The surface this binder covers is a patch of neighbouring strands and the loops beside them. Much of it is polar and rich in serine, but a few nonpolar side chains stand out and offer a binder something to press against. The target is the hypersensitive response-inducing protein from leotiomyceta, and the binder is a 72-residue minibinder. Everything said here about structure or binding is calculated by a model, and none of it has been measured.

Target sequence: MKFFMTAVSAAAVASATAVFSVSDFSASCIPHSSQCSYSFGVLQPGTMETTPVQCSKMLTASGTSNLPDVTDGTCENSSRTWTVTRSDAGLVFTVSQQVTPSSFQTGTYTIPADQLAVATQPNAQVESYTGPTSFDLN
Starting binder sequence: QKLKKKLDQVFEILKSFNGSGIKKHYYEIMDENGYDEDDEEDVEKFLKMIKKDYKEEFGDQPIYDLLKKVLQ

Structure prediction before any mutation:
Amino acid sequence: MKFFMTAVSAAAVASATAVFSVSDFSASCIPHSSQCSYSFGVLQPGTMETTPVQCSKMLTASGTSNLPDVTDGTCENSSRTWTVTRSDAGLVFTVSQQVTPSSFQTGTYTIPADQLAVATQPNAQVESYTGPTSFDLN
Amino acid sequence: QKLKKKLDQVFEILKSFNGSGIKKHYYEIMDENGYDEDDEEDVEKFLKMIKKDYKEEFGDQPIYDLLKKVLQ
């Protein structure tokens, strides 16, 4: 019987521990500026870690004032890296940490497109994140 | 002095929203436009600009409520 895999793994057990926990997440383009910013704390739950690692980046907007992709995100005093990739579903947000010389632990969350607001004021239009500031990466 | 203290408070608020680079970013803008951070008139003008910009773009978000309290 070769159908051992999925039924027994109890994938629906809903892992008690996310790969990473994100806190104080914010992302916005800066009014009347060519720059946008990402800022968040990240911590690995279920470990001795009690203070989130702080990660941020300010970089040039996509187009006029849209949140740009990030390919080289870094964190303060940490080897964790992060990326943001725009897709039709929203922004795919990923944090990675090397756990062995040949392996990485990666957590991902797709920020839904409907949580990305654009102000309709006549002077400027900037994209910003308006969803929950805390969420898990799995 | 008093306005510079408000400027510092505003930057701490913006840091929580836009990250640690926001203070440097705005000081670069001040420098590019010839604003002196020690000149009360320049600081007042700059703070009014920030308030206006964040009201227009983020007036429905908690970040503006925080800025409004410091800048009222």

On the target, I30, P31, M58 and V126 supply most of the nonpolar grip, while S26, S28, S33, S37 and S128 offer hydrogen bonds. The binder meets them with three helices and the loops that follow the first and the third. Each round tests one or two substitutions on the best design so far, called the reference. Try to guess each answer before reading on.

## Round 1: Y26D

How does Y26D alter the way the binder is predicted to recognise the target? Y26 sits in the binder's second helix, where its ring rests against the target's I30.

Predicted recognition worsens, and by a wide margin. The model no longer settles the binder in a dependable position, so D26 has no contacts to report. A likely reason is that aspartate puts a small, charged group where a large aromatic ring met a nonpolar side chain. The reference stays as it was.

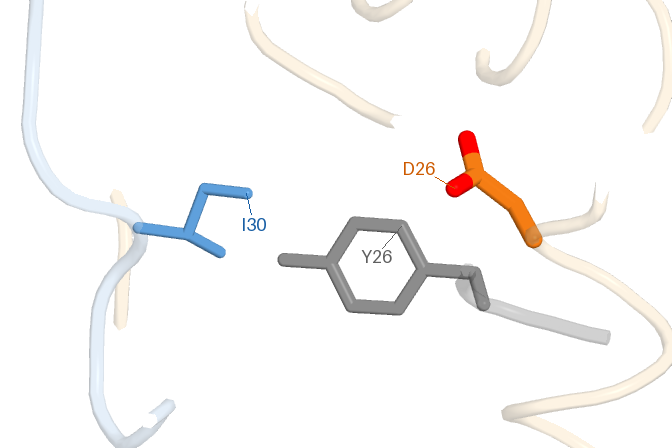
Close-up of Y26D laid onto the earlier design's pose, with the old side chain gray, the new one orange and the target's I30 blue. Throughout, dashed lines are the polar contacts of just the one model drawn; the text counts only contacts that most of the models share.

## Round 2: K15G

I need a binder predicted to be at least as good as the reference. Does the K15G variant clear that bar? K15 lies in the first helix and has no lasting contact with the target.

No, it is predicted to fall far short, and the placement of the binder becomes uncertain. Contacts cannot explain this, since K15 had none to lose. Glycine is flexible and tends to weaken helices, so the harm may lie in the binder's own fold. K15 stays.

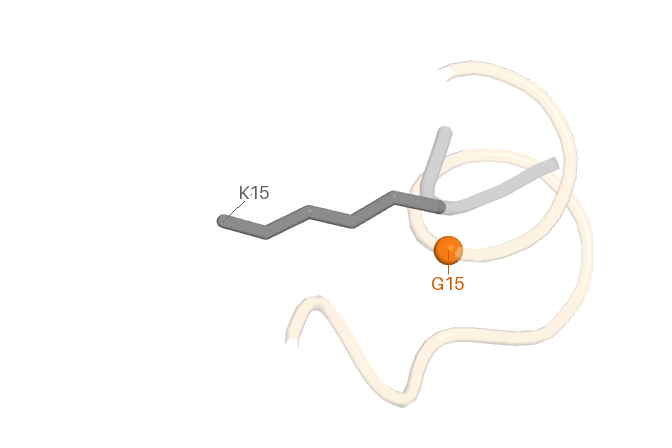
Close-up of K15G laid onto the earlier design's pose, where no target residue is close enough to be drawn.

## Round 3: E57A

I'd be much obliged if you could tell me whether E57A improves the predicted affinity of this binder for the target. E57, in the third helix, lies against A124 and V126, and its side chain hydrogen-bonds to the backbone of V126.

No, predicted affinity drops, plainly though not drastically. No reliable arrangement emerges for A57. Alanine is probably too short to replace the packing, and it cannot form the side-chain hydrogen bond. E57 remains in the reference.

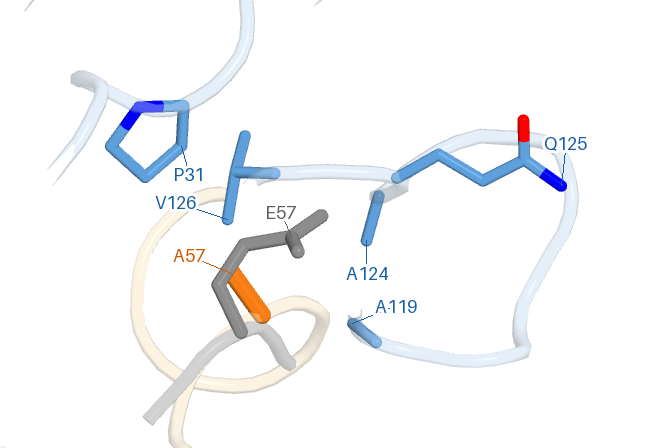
Close-up of E57A, with P31, A119, A124, Q125 and V126 of the target.

## Round 4: K15E and Q61F

Explain how K15E together with Q61F changes predicted binding to the target. K15 still has no steady partner there, while Q61, in the loop after the third helix, hydrogen-bonds to S128.

The pair erodes predicted binding severely, and the model cannot place the variant with confidence. Phenylalanine's side chain cannot make the hydrogen bond that glutamine made, which may contribute. K15E may matter too, and this round cannot divide the blame. Neither substitution is kept.

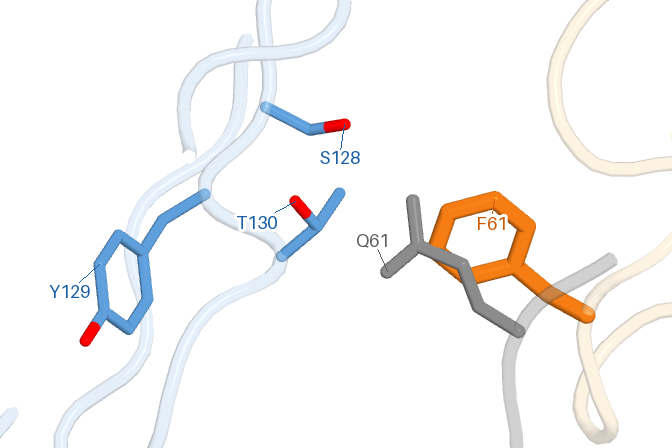
Close-up of Q61F, with S128, Y129 and T130 of the target.

## Round 5: G19Q and E57F

How do G19Q and E57F together alter the way the binder is predicted to recognise the target? G19, in the loop after the first helix, only grazes S39. E57 has the packing and the hydrogen bond described in round 3.

Predicted recognition worsens greatly, with no trustworthy position for the binder. Both substitutions add bulk, which may crowd the interface, but their effects cannot be separated. The reference is unchanged.

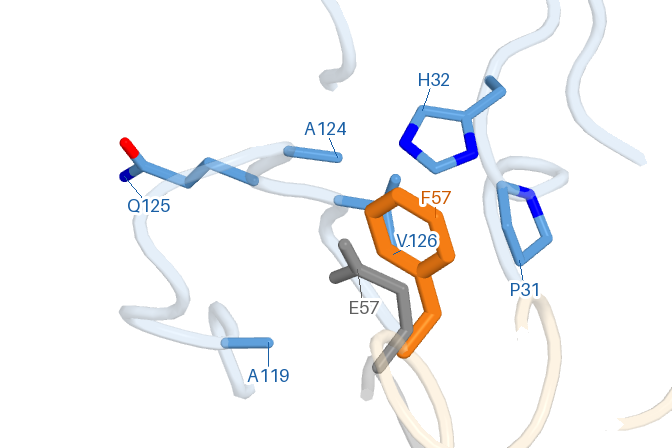
Close-up of E57F laid onto the earlier design's pose, with P31, H32, A119, A124, Q125 and V126 of the target.

## Round 6: Y54F and Q61M

Is the variant with Y54F and Q61M predicted to be at least as good as the reference? Y54, in the third helix, leans on P31, and Q61 hydrogen-bonds to S128.

No, it is predicted to fall far short, again without a settled pose. Y54F removes only a hydroxyl group, whereas Q61M removes the amide that served S128. The second loss may weigh more, but that is a guess, as the two arrive together. Both are dropped.

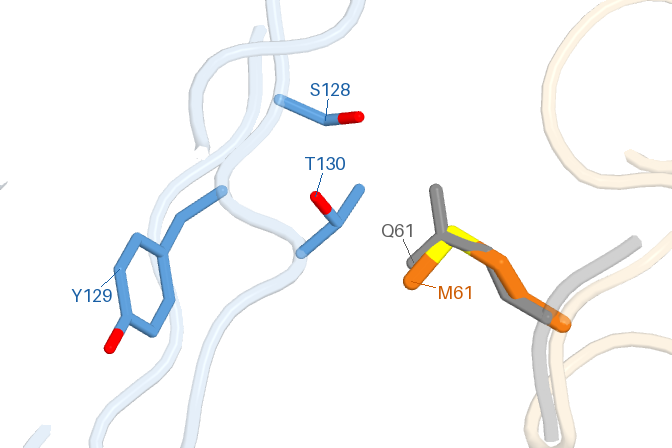
Close-up of Q61M laid onto the earlier design's pose, with S128, Y129 and T130 of the target.

## Round 7: N18H and E56K

I'd be much obliged if you could tell me whether N18H with E56K improves the predicted affinity. N18, in the loop after the first helix, hydrogen-bonds to S28 and S37 through its side chain and to S37 through its backbone. E56, in the third helix, merely skims Q121 and N123.

Yes, predicted affinity improves. H18 now packs on I30 and S37 and keeps a side-chain hydrogen bond to S37. K56 packs on N123 and hydrogen-bonds to its backbone. Elsewhere, E57 gains contact with Q125, while D53 loses its packing on P31. Histidine's ring may suit this spot because it can meet I30 and still bond to a serine. The credit is shared, and both substitutions join the reference.

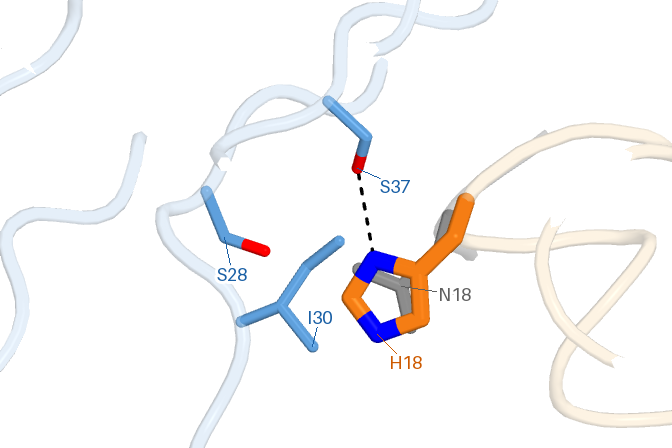
Close-up of N18H, with S28, I30 and S37 of the target.

## Round 8: F17V and H18F

Explain how F17V and H18F together change predicted binding. F17, at the end of the first helix, packs on S26 and S28, and its backbone hydrogen-bonds to S26. H18 has the contacts it gained in round 7.

They erode predicted binding badly, and no dependable pose remains. Valine is much smaller than phenylalanine and may leave the S26 and S28 area poorly filled. H18F could also contribute. F17 and H18 stay.

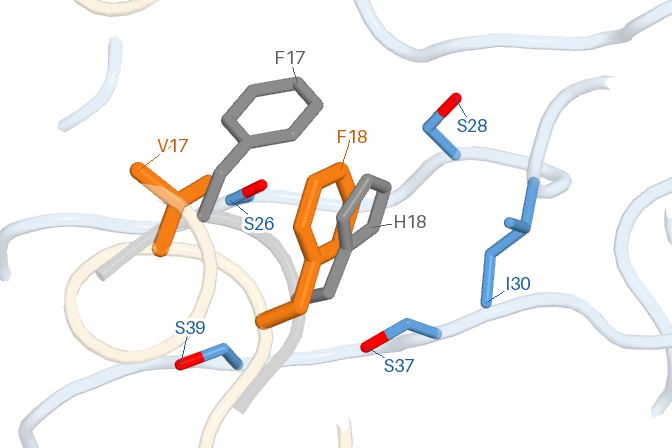
Close-up of F17V and H18F, with S26, S28, I30, S37 and S39 of the target.

## Round 9: H18L and F58T

How do H18L and F58T together alter predicted recognition of the target? H18 packs on I30 and S37 and hydrogen-bonds to S37. F58, in the third helix, spreads over S28, P31, V126 and S128.

Predicted recognition worsens by a large step, and the variant's contacts cannot be read. Threonine is far too small to cover what the phenylalanine ring covers, a probable cause, though H18L is not cleared. The reference holds.

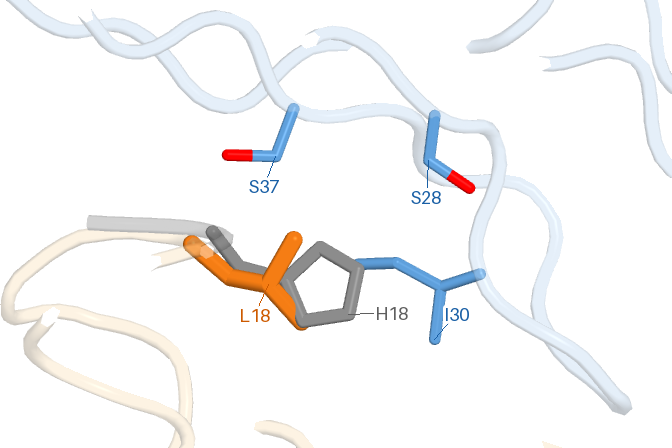
Close-up of H18L, with S28, I30 and S37 of the target.

## Round 10: G21A and I29E

Does the variant with G21A and I29E match the reference or better, by prediction? G21, in the loop before the second helix, just reaches M58. I29, within that helix, lightly touches H32 and S33.

Yes, it is predicted to match it, about evenly. A21 packs on M58, and E29 stays only loosely near H32. D53 regains P31, but H18 and Y26 both lose their packing on I30, and Y26 also loses a side-chain hydrogen bond to the backbone of P31. Gains and losses may roughly cancel. With no clear advantage, neither substitution is carried forward.

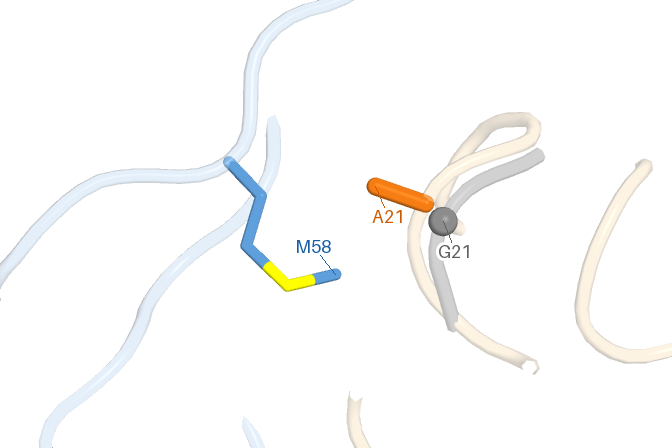
Close-up of G21A, with M58 of the target.

## Round 11: G19A

I'd be much obliged if you could tell me whether G19A improves the predicted affinity. G19 makes only faint contact with S39 and S56.

Yes, predicted affinity improves, and here one substitution acts alone. A19 packs on S37, K57 and M58, and its backbone hydrogen-bonds to S37. D53 packs on P31 again, while H18 gives up I30 and its hydrogen bond to S37. Alanine's single methyl group probably adds contact without crowding the loop. G19A enters the reference.

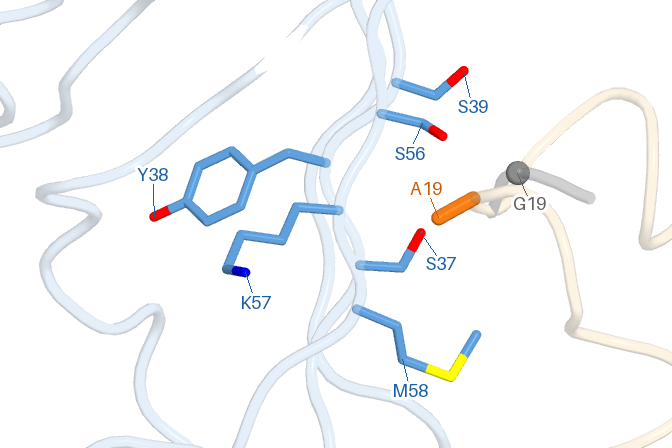
Close-up of G19A, with S37, Y38, S39, S56, K57 and M58 of the target.

## Round 12: H18F and M49L

Explain how H18F with M49L changes predicted binding. In the new reference H18 packs on S37 alone, and M49, in the third helix, packs on H32.

The pair erodes predicted binding to a plain degree. Yet F18 touches both I30 and S37, and L49 still meets H32. The losses are elsewhere: A19 leaves S37, D53 leaves P31 and F58 leaves V126. Those lost contacts may outweigh the gain at I30. The reference stays put.

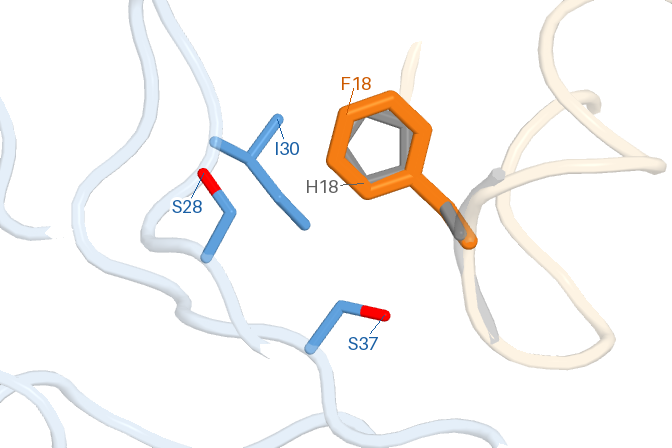
Close-up of H18F, with S28, I30 and S37 of the target.

## Round 13: G21V

How does G21V alter the way the binder is predicted to recognise the target? G21 still has only a light touch on M58.

Predicted recognition worsens sharply, and the model loses its firm placement. Valine is bulkier than the alanine tried in round 10, so this loop may have room for a little extra size but not much. G21 is retained.

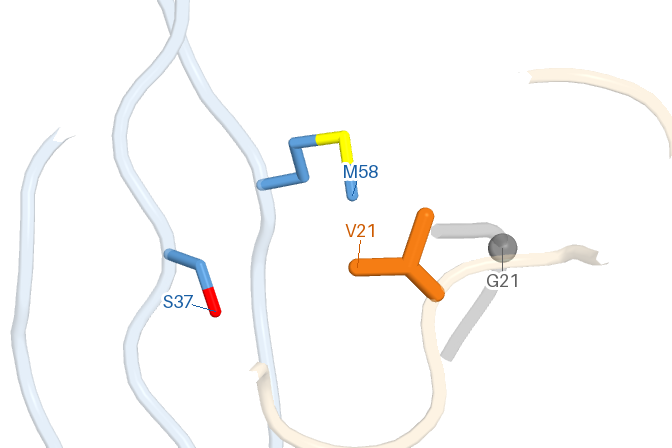
Close-up of G21V laid onto the earlier design's pose, with S37 and M58 of the target.

## Round 14: D53N and F58A

Is the variant with D53N and F58A predicted to equal the reference, at least? D53 packs on P31 and H32 and hydrogen-bonds to H32. F58 packs on S28, P31, V126 and S128.

No, it is predicted to fall far short, with no reliable pose. Alanine, like the threonine of round 9, lacks the size to replace F58's ring. D53N also removes a negative charge beside H32, so the cause stays open. Both original residues remain.

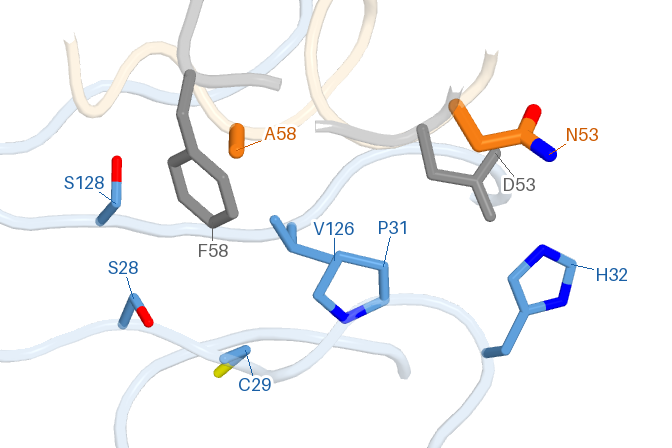
Close-up of D53N and F58A laid onto the earlier design's pose, with S28, C29, P31, H32, V126 and S128 of the target.

## Round 15: S20E and K56I

I'd be much obliged if you could tell me whether S20E with K56I improves the predicted affinity. S20, in the loop after the first helix, brushes S56 and M58. K56 now comes only lightly near A124 and Q125.

No, predicted affinity drops steeply, and the binder's position is unsettled. Isoleucine gives up lysine's charge and its ability to hydrogen-bond, a possible cause that this pairing cannot confirm. The reference is unchanged.

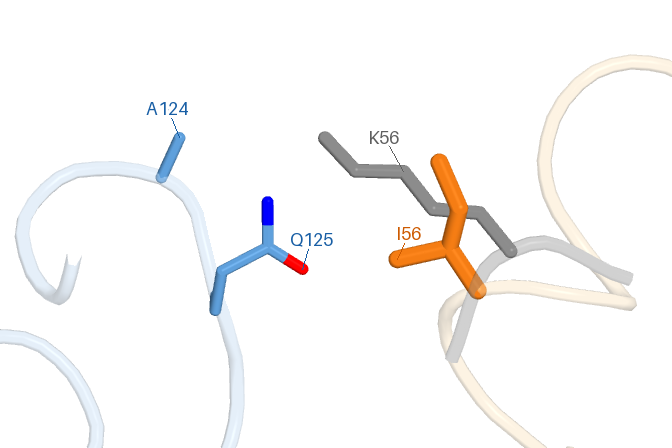
Close-up of K56I laid onto the earlier design's pose, with A124 and Q125 of the target.

## Round 16: I22L and M49A

Explain how I22L and M49A together change predicted binding. I22, at the start of the second helix, packs on I30 and M58, and M49 packs on H32.

They erode predicted binding heavily, leaving no pose to trust. Alanine is probably too short to keep M49's contact with H32. I22L alters shape more than size, and its share is unknown. Neither is adopted.

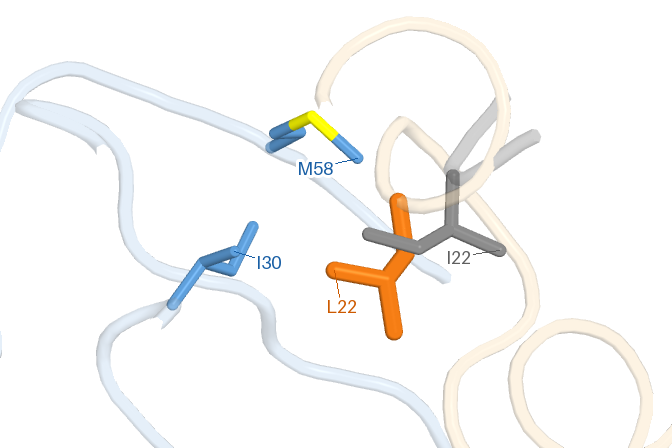
Close-up of I22L laid onto the earlier design's pose, with I30 and M58 of the target.

## Round 17: H18F and S20E

How do H18F and S20E together alter predicted recognition? H18 packs on S37, and S20 has its slight contact with S56 and M58.

Predicted recognition is essentially unchanged. F18 packs on I30 and S37, and the backbone of E20 hydrogen-bonds to S56, while A19 loses S37 and D53 loses P31. These changes may offset one another. The result also makes K56I the likelier culprit in round 15, since S20E is tolerated here. The reference stays.

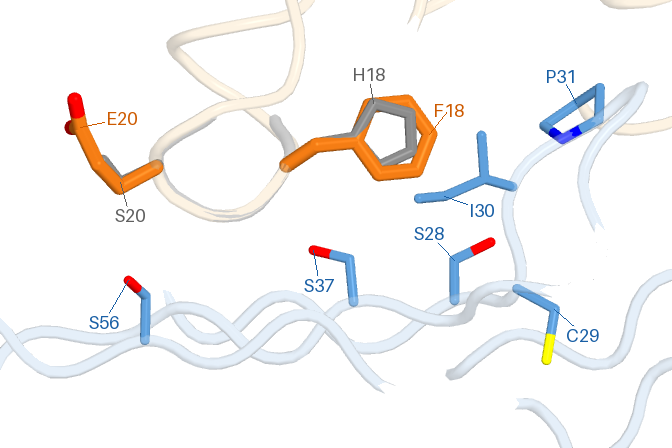
Close-up of H18F and S20E, with S28, C29, I30, P31, S37 and S56 of the target.

## Round 18: F11L and E57M

Is the variant with F11L and E57M predicted to be at least as good as the reference? F11, in the first helix, has no steady target contact. E57 packs on Q125 and V126, and its side chain hydrogen-bonds to the backbone of V126.

Yes, and it is predicted to surpass it. M57 packs on P31 and V126, while L11 still makes no lasting contact. H18 regains I30 and its hydrogen bond to S37, and the side chain of Q61 bonds to the backbone of T130. In exchange, H25 loses I30, Y26 loses its bond to the backbone of P31, and Y54 loses P31. Methionine's long nonpolar side chain probably suits P31 and V126, though F11L may help too. Both substitutions are kept.

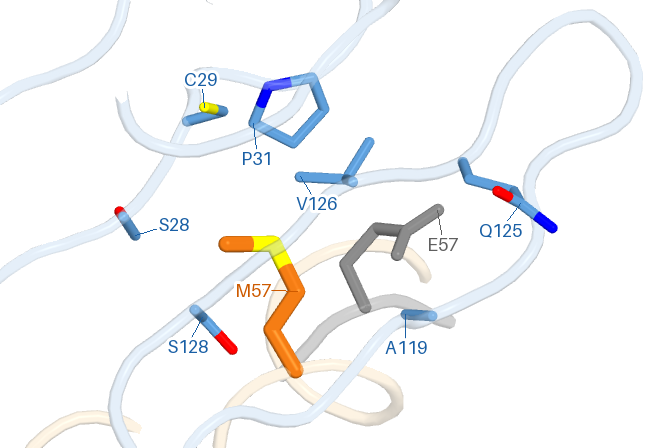
Close-up of E57M, with S28, C29, P31, A119, Q125, V126 and S128 of the target.

## The best design

The best design overall is the one from round 18. It carries F11L, N18H, G19A, E56K and E57M, and is predicted to bind far better than the starting design.

Best binder sequence: QKLKKKLDQVLEILKSFHASGIKKHYYEIMDENGYDEDDEEDVEKFLKMIKKDYKKMFGDQPIYDLLKKVLQ

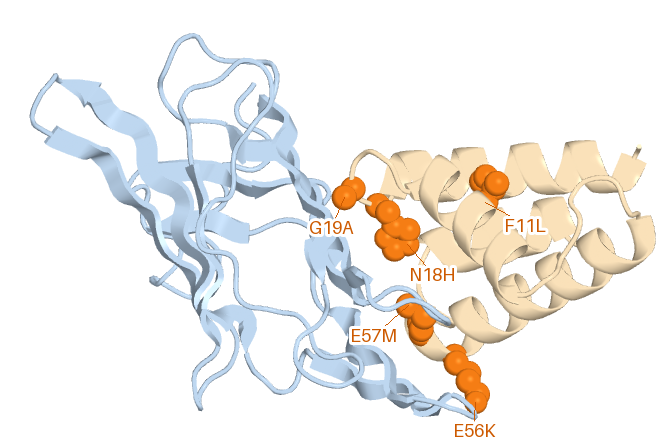
The whole final complex, with the target pale blue, the binder pale orange and the side chains that differ from the start shown as orange spheres.

## What this target wants from a binder

The predictions favor nonpolar or aromatic side chains facing I30, P31, M58 and V126. Y26 and I22 cover I30, with I22 also reaching M58. A charge at position 26 is costly. Position 57 favors a long side chain: methionine does well alongside F11L, alanine is too short, and phenylalanine fails in company with G19Q. F17 and F58 appear to need their large rings, although every smaller replacement there came with a second substitution.

The serines and nearby backbone call for polar partners. Histidine at position 18 can serve both I30 and S37. Phenylalanine there is tolerated once, beside S20E, but never improves the prediction. Q61 is best left as glutamine, and D53 as aspartate near H32, again with some doubt because neither was tested alone. Lysine looks better than isoleucine at position 56, where it hydrogen-bonds to the backbone of T120 in the best design.

The loop after the first helix wants small residues. Alanine at position 19 helps by itself, and valine at position 21 does great harm by itself. Finally, leave K15 alone: glycine there is very costly even though K15 touches nothing on the target, a reminder that a residue can matter without being at the interface.